The target is a carboxymuconolactone decarboxylase family protein from Pseudomonadota. Its site combines hydrophobic helical surfaces, a short strand with backbone available for pairing, and a helix end that carries an arginine.

Target sequence: MTGSAPELAPPGGWRSTDVPRIVPLTLPQLGWPLRTLLVLAGQWGRKRTGTAVVPDVFLLLMRQRRLFWPWLRFASRLMPYGTLDRRDAELVILRVGWNCRCRYEWGQHVQIGLRAGLSAQDIARIAEGPDAPGWTPRRSALLQAADDLHRAREIAAATWQRLAEHYTSPQLIEIGMLIGHYEMLAGVLNSVGLPLETHTDAALAQTPGLGSRPGAAGDV

The binder is a nanobody that meets this site mainly through its CDR2 and CDR3 loops.

Starting sequence: QVQLQESGGGLVQAGGSLRLSCAASGSISSLDAVDWDRQAPGKQRELVATIYGSGVILYADSVKGRFTISRDNAKNTVYLQMNSLKPEDTAVYYCNADQWVTRIILVNYWGQGTQVTVSS

Predicted starting complex, target first:
């Protein structure tokens, strides 16, 4: 019997479909250059205990090859190569995933946020929102900007003024693009119904303060 | 490229301590996360502890306060200090690690496992 609390979820729950409407590419369906790279990355050295994977979002988006590579270059300039602190960028992305009720975006970015240096407590507080106690003015304003764009397609004047105390004009544009990009991505992911990969699902269930689904952890 | 080797398992009486080591063949500072998992006979594999490259540490509720994960970059080793051991801690303990090698490719490495047996 686990002692885990029920999984933390937004009001209305995570969006889902019965089955994914589009299935991500599989290893045989990849072009041989990428397939070869994955094999080499997973089998380098004598031991065969390493594996190489591409997160399912990339394998899904690769089905539209014409858009995938330009999209990856653009997305990389927002994260991880943006001008915002990596932790603040992840804070924004997590809030967008929460607002869009997109479990894939949330679950992946819980892991990426931890790697960037957000604590599990920070992540739980992102779910509470911009008014939760303990935020700096900068982070509260970033969360509010995500909420404003989600609800109204505009960062409100008061929120903009708060952001402008911390960010240059190019950075304010970048914040809007970051939020809008992840809103777009959440929309695609929710429409497809892309589930978290098994290992990411397990990792989410094991993150303190975020609860778990019955049977999600440890299925091998 | 990284290979992981666990050591330090064995038989111990309830209430005792063991320290597991996970030695990496490459630089451990390049790994994005290192986990200790365990699997008892007939049970699902469960996460015990994680240490991220950022320094963030997570523990399963069942071991919090009793186990401590740490790393030593100079020795390329991650440790799991297990205190106040209980018979329920009996399992094979696995070290595993993640590394982003490109923008879209994540590599996961697993060790072979080390047996921990806690007698009552």
């Amino acid at each position: 019997m686990t002692g885990s609390a029920p999984e933390l979820a937004p009001p209305g729950g995570w969006r889902s479909t019965d089955v994914p409407r589009i299935v991500p590419l599989t290893l045989p369906q990849l072009g041989w250059p990428l397939r070869t790279l994955l094999v080499l990355a997973g089998q380098w050295g004598r031991k065969r205990t390493g594996t190489a994977v591409v997160p399912d979002v990339f394998l899904l988006l690769m089905r539209q090859r014409r858009l995938f590579w330009p999209w990856l270059r653009f997305a990389s300039r927002l994260m991880p190569y943006g001008t915002l602190d990596r932790r603040d960028a992840e804070l924004v992305i997590l809030r967008v995933g929460w607002n869009c009720r997109c479990r894939y975006e949330w679950g992946q970015h819980v892991q990426i946020g931890l790697r960037a240096g957000l604590s599990a407590q920070d992540i739980a507080r992102i779910a509470e929102g911009p008014d939760a106690p303990g935020w700096t003015p900068r982070r509260s304003a970033l969360l509010q900007a995500a909420d404003d764009l989600h609800r109204a397609r505009e960062i409100a004047a008061a929120t903009w003024q708060r952001l402008a105390e911390h960010y240059t004009s190019p950075q304010l544009i970048e914040i809007g693009m970051l939020i809008g990009h992840y809103e777009m991505l959440a929309g695609v992911l929710n429409s497809v119904g892309l589930p978290l990969e098994t290992h990411t699902d397990a990792a989410l269930a094991q993150t303190p303060g975020l609860g778990s689904r019955p049977g999600a952890a440890g299925d091998v | 490229q990284v290979q992981l080797q666990e050591s330090g398992g064995g038989l111990v009486q309830a209430g005792g301590s063991l320290r597991l080591s996970c030695a990496a063949s490459g630089s451990i500072s390049s790994l994005d996360a290192v986990d200790w998992d365990r699997q008892a006979p007939g049970k699902q594999r469960e996460l015990v502890a994680t240490i991220y490259g950022s320094g963030v540490i997570l523990y399963a509720d069942s071991v919090k306060g009793r186990f401590t994960i740490s790393r030593d970059n100079a020795k390329n080793t991650v440790y799991l200090q297990m205190n106040s051991l209980k018979p329920e801690d009996t399992a094979v303990y696995y070290c595993n690690a993640d590394q982003w090698v490109t923008r879209i490719i994540l590599v996961n490495y697993w060790g072979q496992g080390t047996q921990v047996t806690v007698s009552s």

All structures and outcomes here are computational predictions, untested by experiment. Numbering is sequential along each chain rather than by an antibody scheme. Each variant edits the baseline, the best binder so far, and is compared with it.

## Variant 1: S54→Y

Binder S54, in CDR2, hydrogen-bonds to the backbone of target L114. S54→Y appears to impair predicted binding severely. The variant cannot be placed reliably on the target; a bulky ring probably cannot reproduce serine's close approach to the helix end.

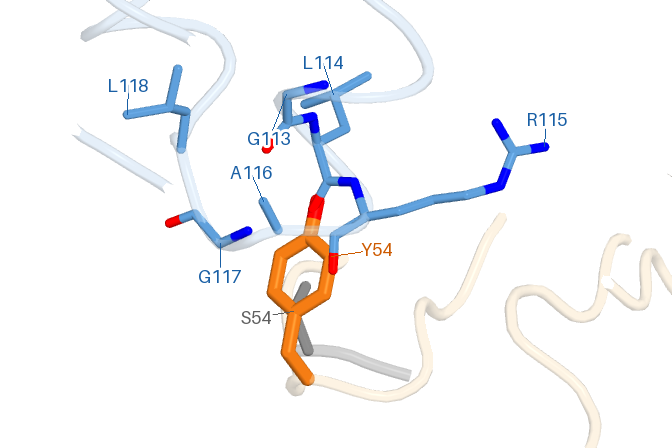
S54→Y overlaid on the baseline pose, with the old side chain gray, the new one orange and target residues G113 to L118 blue. Throughout, dashed lines are the polar contacts of just the one model drawn; some don't hold up in repeat predictions, and the text doesn't count them.

## Variant 2: I104→Y

In CDR3, I104 rests against target F58 and L72. I104→Y is predicted to make a much looser binder. No dependable pose emerges, but one possibility is that tyrosine's hydroxyl lacks a partner in these hydrophobic surroundings.

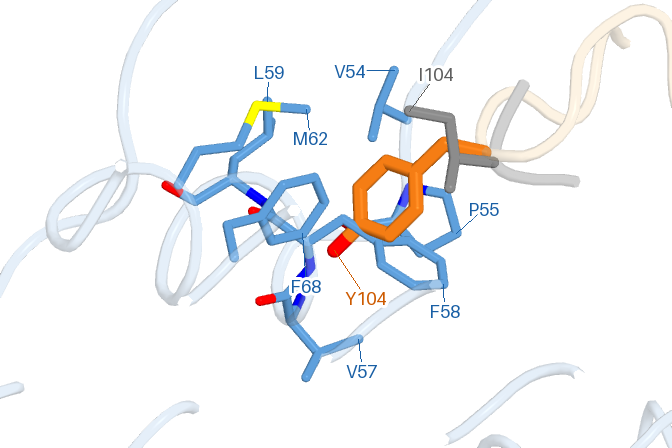
I104→Y overlaid on the baseline pose, near target V54, F58 and M62.

## Variant 3: V107→L

V107, in CDR3, contacts target A41 and A52. With V107→L installed, the binder is expected to prove inferior. Leucine keeps only A52, and binder R103 loses target L72, suggesting that the longer side chain displaces the loop.

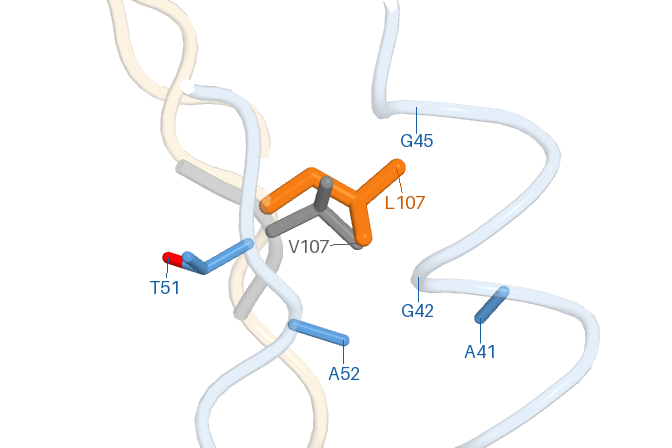
V107→L beside target A41, T51 and A52.

## Variant 4: V56→T and I104→P

Binder V56 lies against target G117, and binder I104 against target F58 and L72. Together, V56→T and I104→P appear to damage modelled binding greatly. The pose is uncertain. Proline may distort CDR3, though its effect cannot be separated from threonine's.

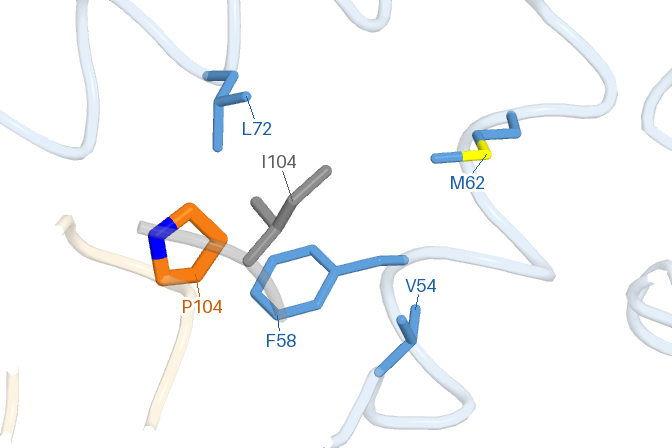
I104→P among target V54, F58, M62 and L72.

## Variant 5: R103→M

R103, in CDR3, touches target L72 and P80 and hydrogen-bonds to S76 and the M79 backbone. R103→M likely makes a tighter binder, according to the prediction, and is carried forward. Methionine lies against target S76 without those hydrogen bonds. This largely nonpolar patch may prefer a neutral side chain to a charge that must shed water.

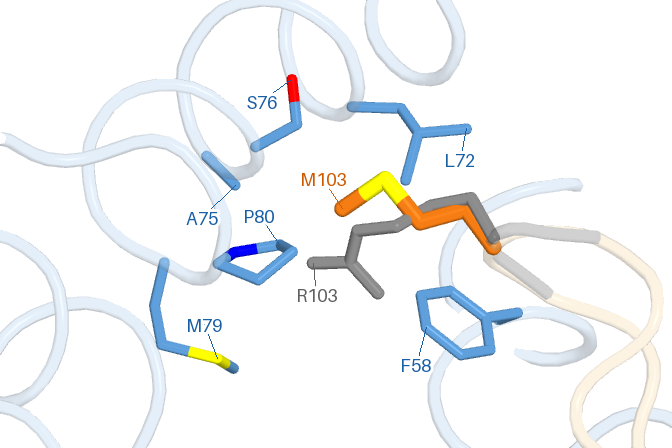
R103→M near target L72, S76, M79 and P80.

## Variant 6: N108→R

N108, in CDR3, pairs backbone to backbone with target T51. With N108→R installed, the binder is predicted to be superior, and it becomes the baseline. The pairing persists and arginine reaches target H199, although binder Q3 and S25 leave target W44. The added reach plausibly explains the gain.

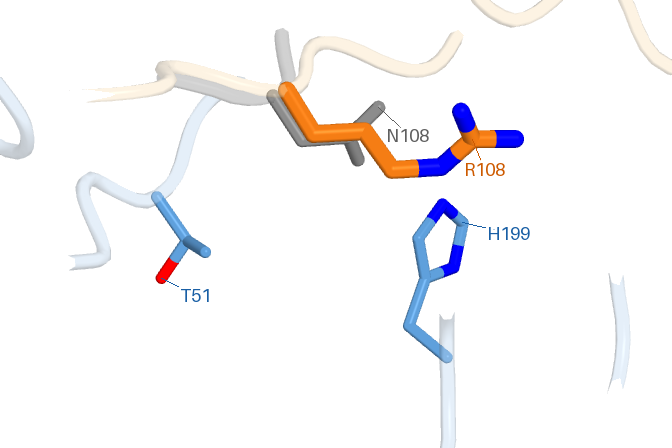
N108→R with target T51 and H199.

## Variant 7: R108→F

Binder R108 now holds the target's T51 backbone and touches H199. R108→F appears to leave predicted binding about the same, so arginine stays. Phenylalanine keeps both interactions and lies against target T51 and V53, which suggests that packing matters here and a positive charge is optional.

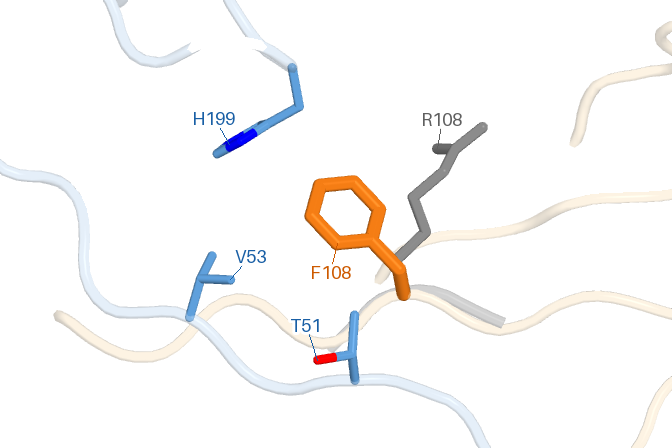
R108→F with target T51, V53 and H199.

## Variant 8: Y109→L

Y109, in CDR3, only grazes target T49 and G50. Y109→L likely loosens modelled binding. Leucine grazes the same residues, while binder Q3 gains contact with target W44 and binder Y52 a hydrogen bond to target Q111. These contacts do not explain the loss.

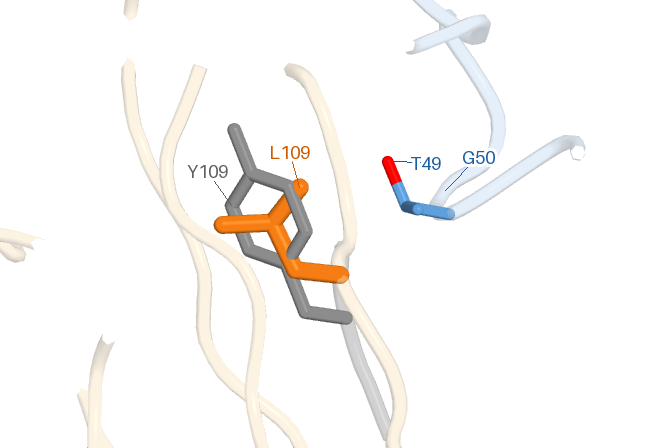
Y109→L beside target T49 and G50.

## Variant 9: S54→V and D98→G

In this baseline, binder S54 hydrogen-bonds to the backbone of target L114 and R115, and CDR3's D98 forms a salt bridge with R115. With S54→V and D98→G installed, the binder is expected to be far inferior. Valine merely brushes the helix end, and glycine makes no lasting contact. Losing either polar anchor could be responsible.

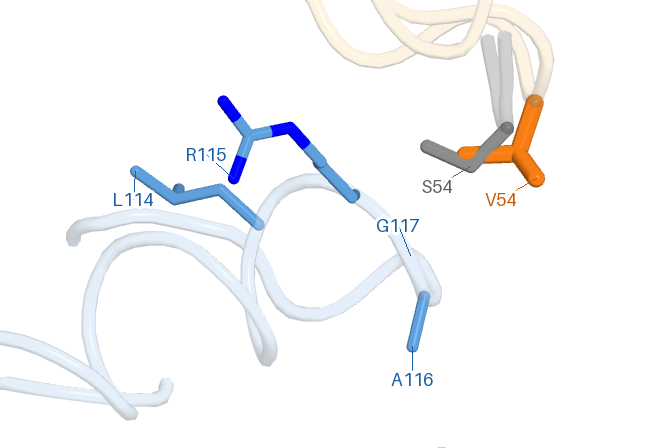
S54→V beside target L114 to G117.

## Variant 10: L106→F

L106, in CDR3, lies against target V53 and pairs with its backbone. L106→F appears to have little effect on predicted binding and is not kept. Phenylalanine preserves these interactions and reaches target R115, while binder Q1 and Q3 gain hydrogen bonds to target L40 and W44, respectively. Extra contacts need not mean a better design.

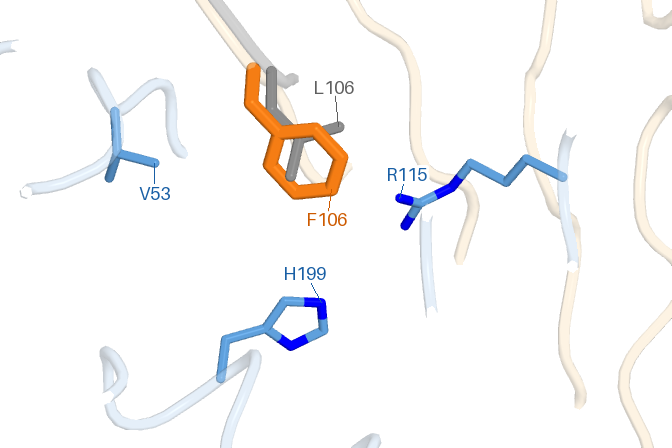
L106→F near target V53, R115 and H199.

## Variant 11: V107→F

Binder V107 sits against target A41 and A52. V107→F is predicted to give a looser binder. Like leucine, phenylalanine keeps only A52. Binder Y52 and W100 gain contacts, but D98 loses its salt bridge and I105 leaves target L38. The space seems too shallow for a larger residue.

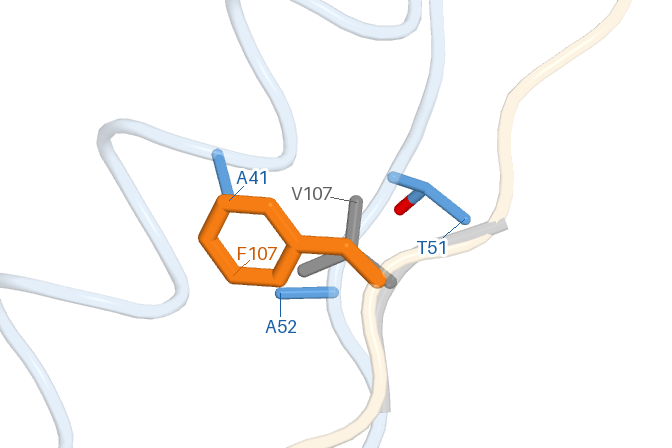
V107→F beside target A41, T51 and A52.

## Variant 12: Y109→F

Binder Y109 skims target T49 and G50, and Y109→F removes only its hydroxyl. With this edit, the binder is expected to prove inferior. The ring now meets target W44 and R48, and binder W110 gains a backbone hydrogen bond to T49. The hydroxyl may matter, but the contacts do not show why.

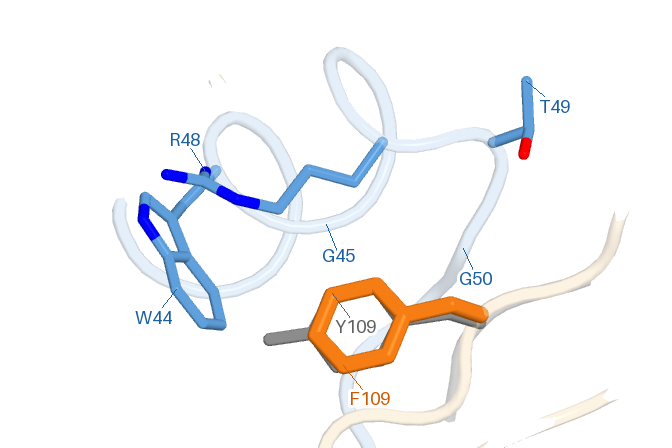
Y109→F near target W44, R48, T49 and G50.

## Variant 13: L58→H

L58, in CDR2, contacts target L114 and P208. L58→H appears to weaken predicted binding sharply. Histidine finds no stable contact, probably because its polar ring suits this nonpolar surface poorly.

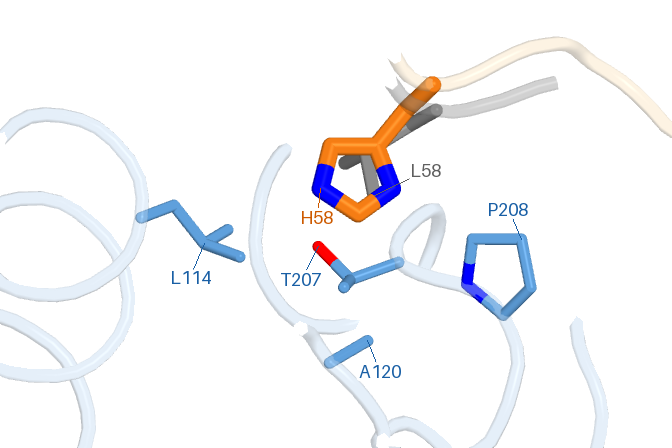
L58→H near target L114, T207 and P208.

## Variant 14: D98→E and R108→M

Binder D98 pairs with target R115, while binder R108 meets target T51 and H199. D98→E with R108→M likely makes a looser binder in the prediction. Glutamate keeps the salt bridge, and methionine keeps arginine's interactions while adding packing against target T51 and V53. The contacts offer no clear cause, and neither edit is tested alone.

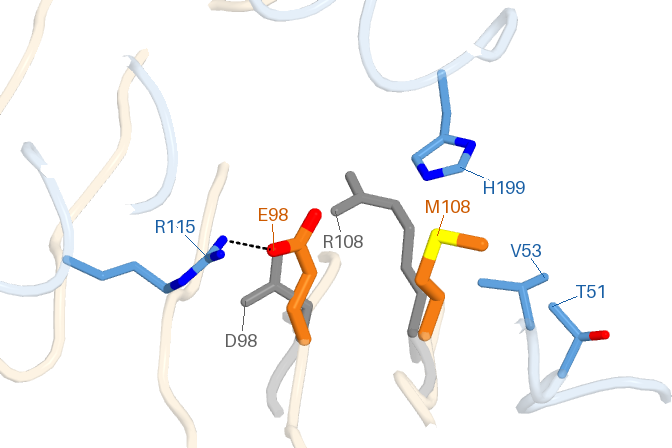
D98→E and R108→M with target T51, V53, R115 and H199.

## Variant 15: V56→S and M103→P

Binder V56 touches target G117, and binder M103 now rests on target L72, S76 and P80. With V56→S and M103→P installed, the binder is predicted to be far inferior. Both new residues make only glancing contact. Lost packing at either position, or proline's constraint on the loop, could account for this.

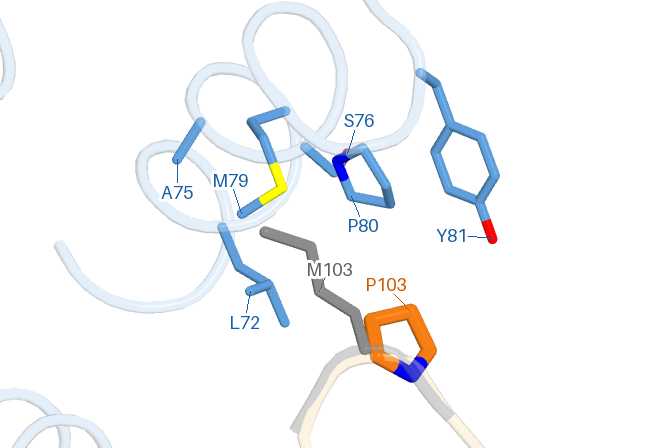
M103→P near target L72, S76, P80 and Y81.

## Variant 16: I104→W and L106→M

Binder I104 contacts target F58 and L72, and binder L106 contacts target V53. I104→W with L106→M appears to improve predicted binding, and both edits enter the baseline. Tryptophan keeps F58 and L72 and extends to target L34, V54, M62 and W69, while methionine retains only the backbone bond to V53. Binder M103 gains target A75, and binder V107 trades target A52 for G50. Fuller occupation of the hydrophobic pocket is a plausible reason, but the gain belongs to the pair.

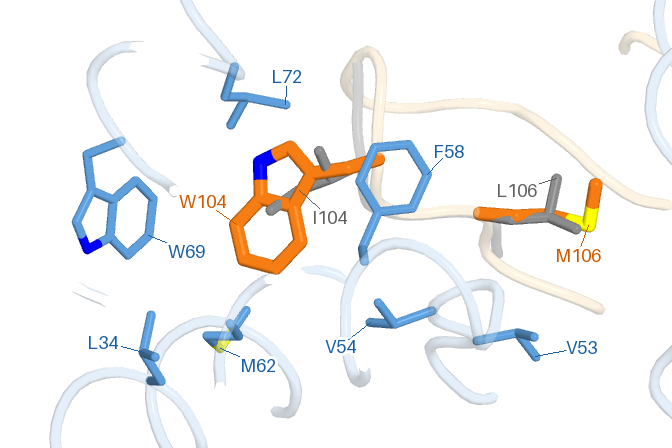
I104→W and L106→M among target L34, V53, F58, M62, W69 and L72.

## Variant 17: D98→S and R108→K

Binder D98 bridges to target R115. Binder R108 pairs with target T51, touches V53 and H199, and now also hydrogen-bonds to H199. D98→S with R108→K is expected to make a much looser binder. Serine has no persistent contact, and lysine keeps T51 and V53 but loses H199. These losses probably outweigh new contacts from binder Y52, S54 and W100.

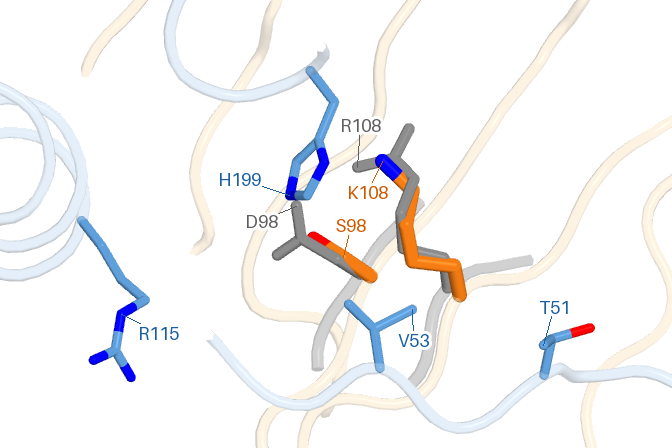
D98→S and R108→K with target T51, V53, R115 and H199.

## What the target wants

The best design is variant 16, carrying R103→M, I104→W, L106→M and N108→R. Its modelled interface is confident, and it is predicted to bind far better than the starting design.

Final sequence: QVQLQESGGGLVQAGGSLRLSCAASGSISSLDAVDWDRQAPGKQRELVATIYGSGVILYADSVKGRFTISRDNAKNTVYLQMNSLKPEDTAVYYCNADQWVTMWIMVRYWGQGTQVTVSS

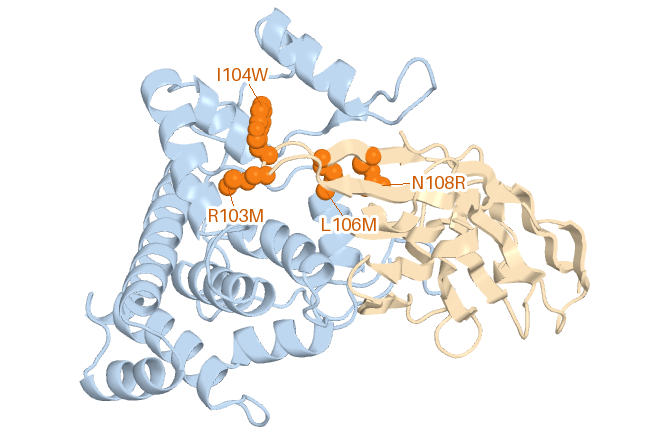
The final complex, with the target pale blue, the binder pale orange and the side chains changed from the start as orange spheres.

The predictions favor a CDR3 that presents hydrophobic side chains to the target's helices: methionine at 103, and tryptophan at 104 as tested alongside methionine at 106. Binder positions 106 and 108 pair with the target strand through their backbones and tolerate some variety. At 108, arginine or phenylalanine, both able to reach target H199, do about equally well. Between them, 107 does best as a compact valine.

Around target L114 and R115, the predictions favor keeping the binder's small hydrogen-bonding S54, nonpolar L58 and acidic D98, although D98 is only ever edited alongside another residue. They argue against tyrosine at 54 or 104, histidine at 58, larger residues at 107 and replacing Y109. Proline at 103 or 104 also looks risky, though each comes paired with a polar replacement for V56.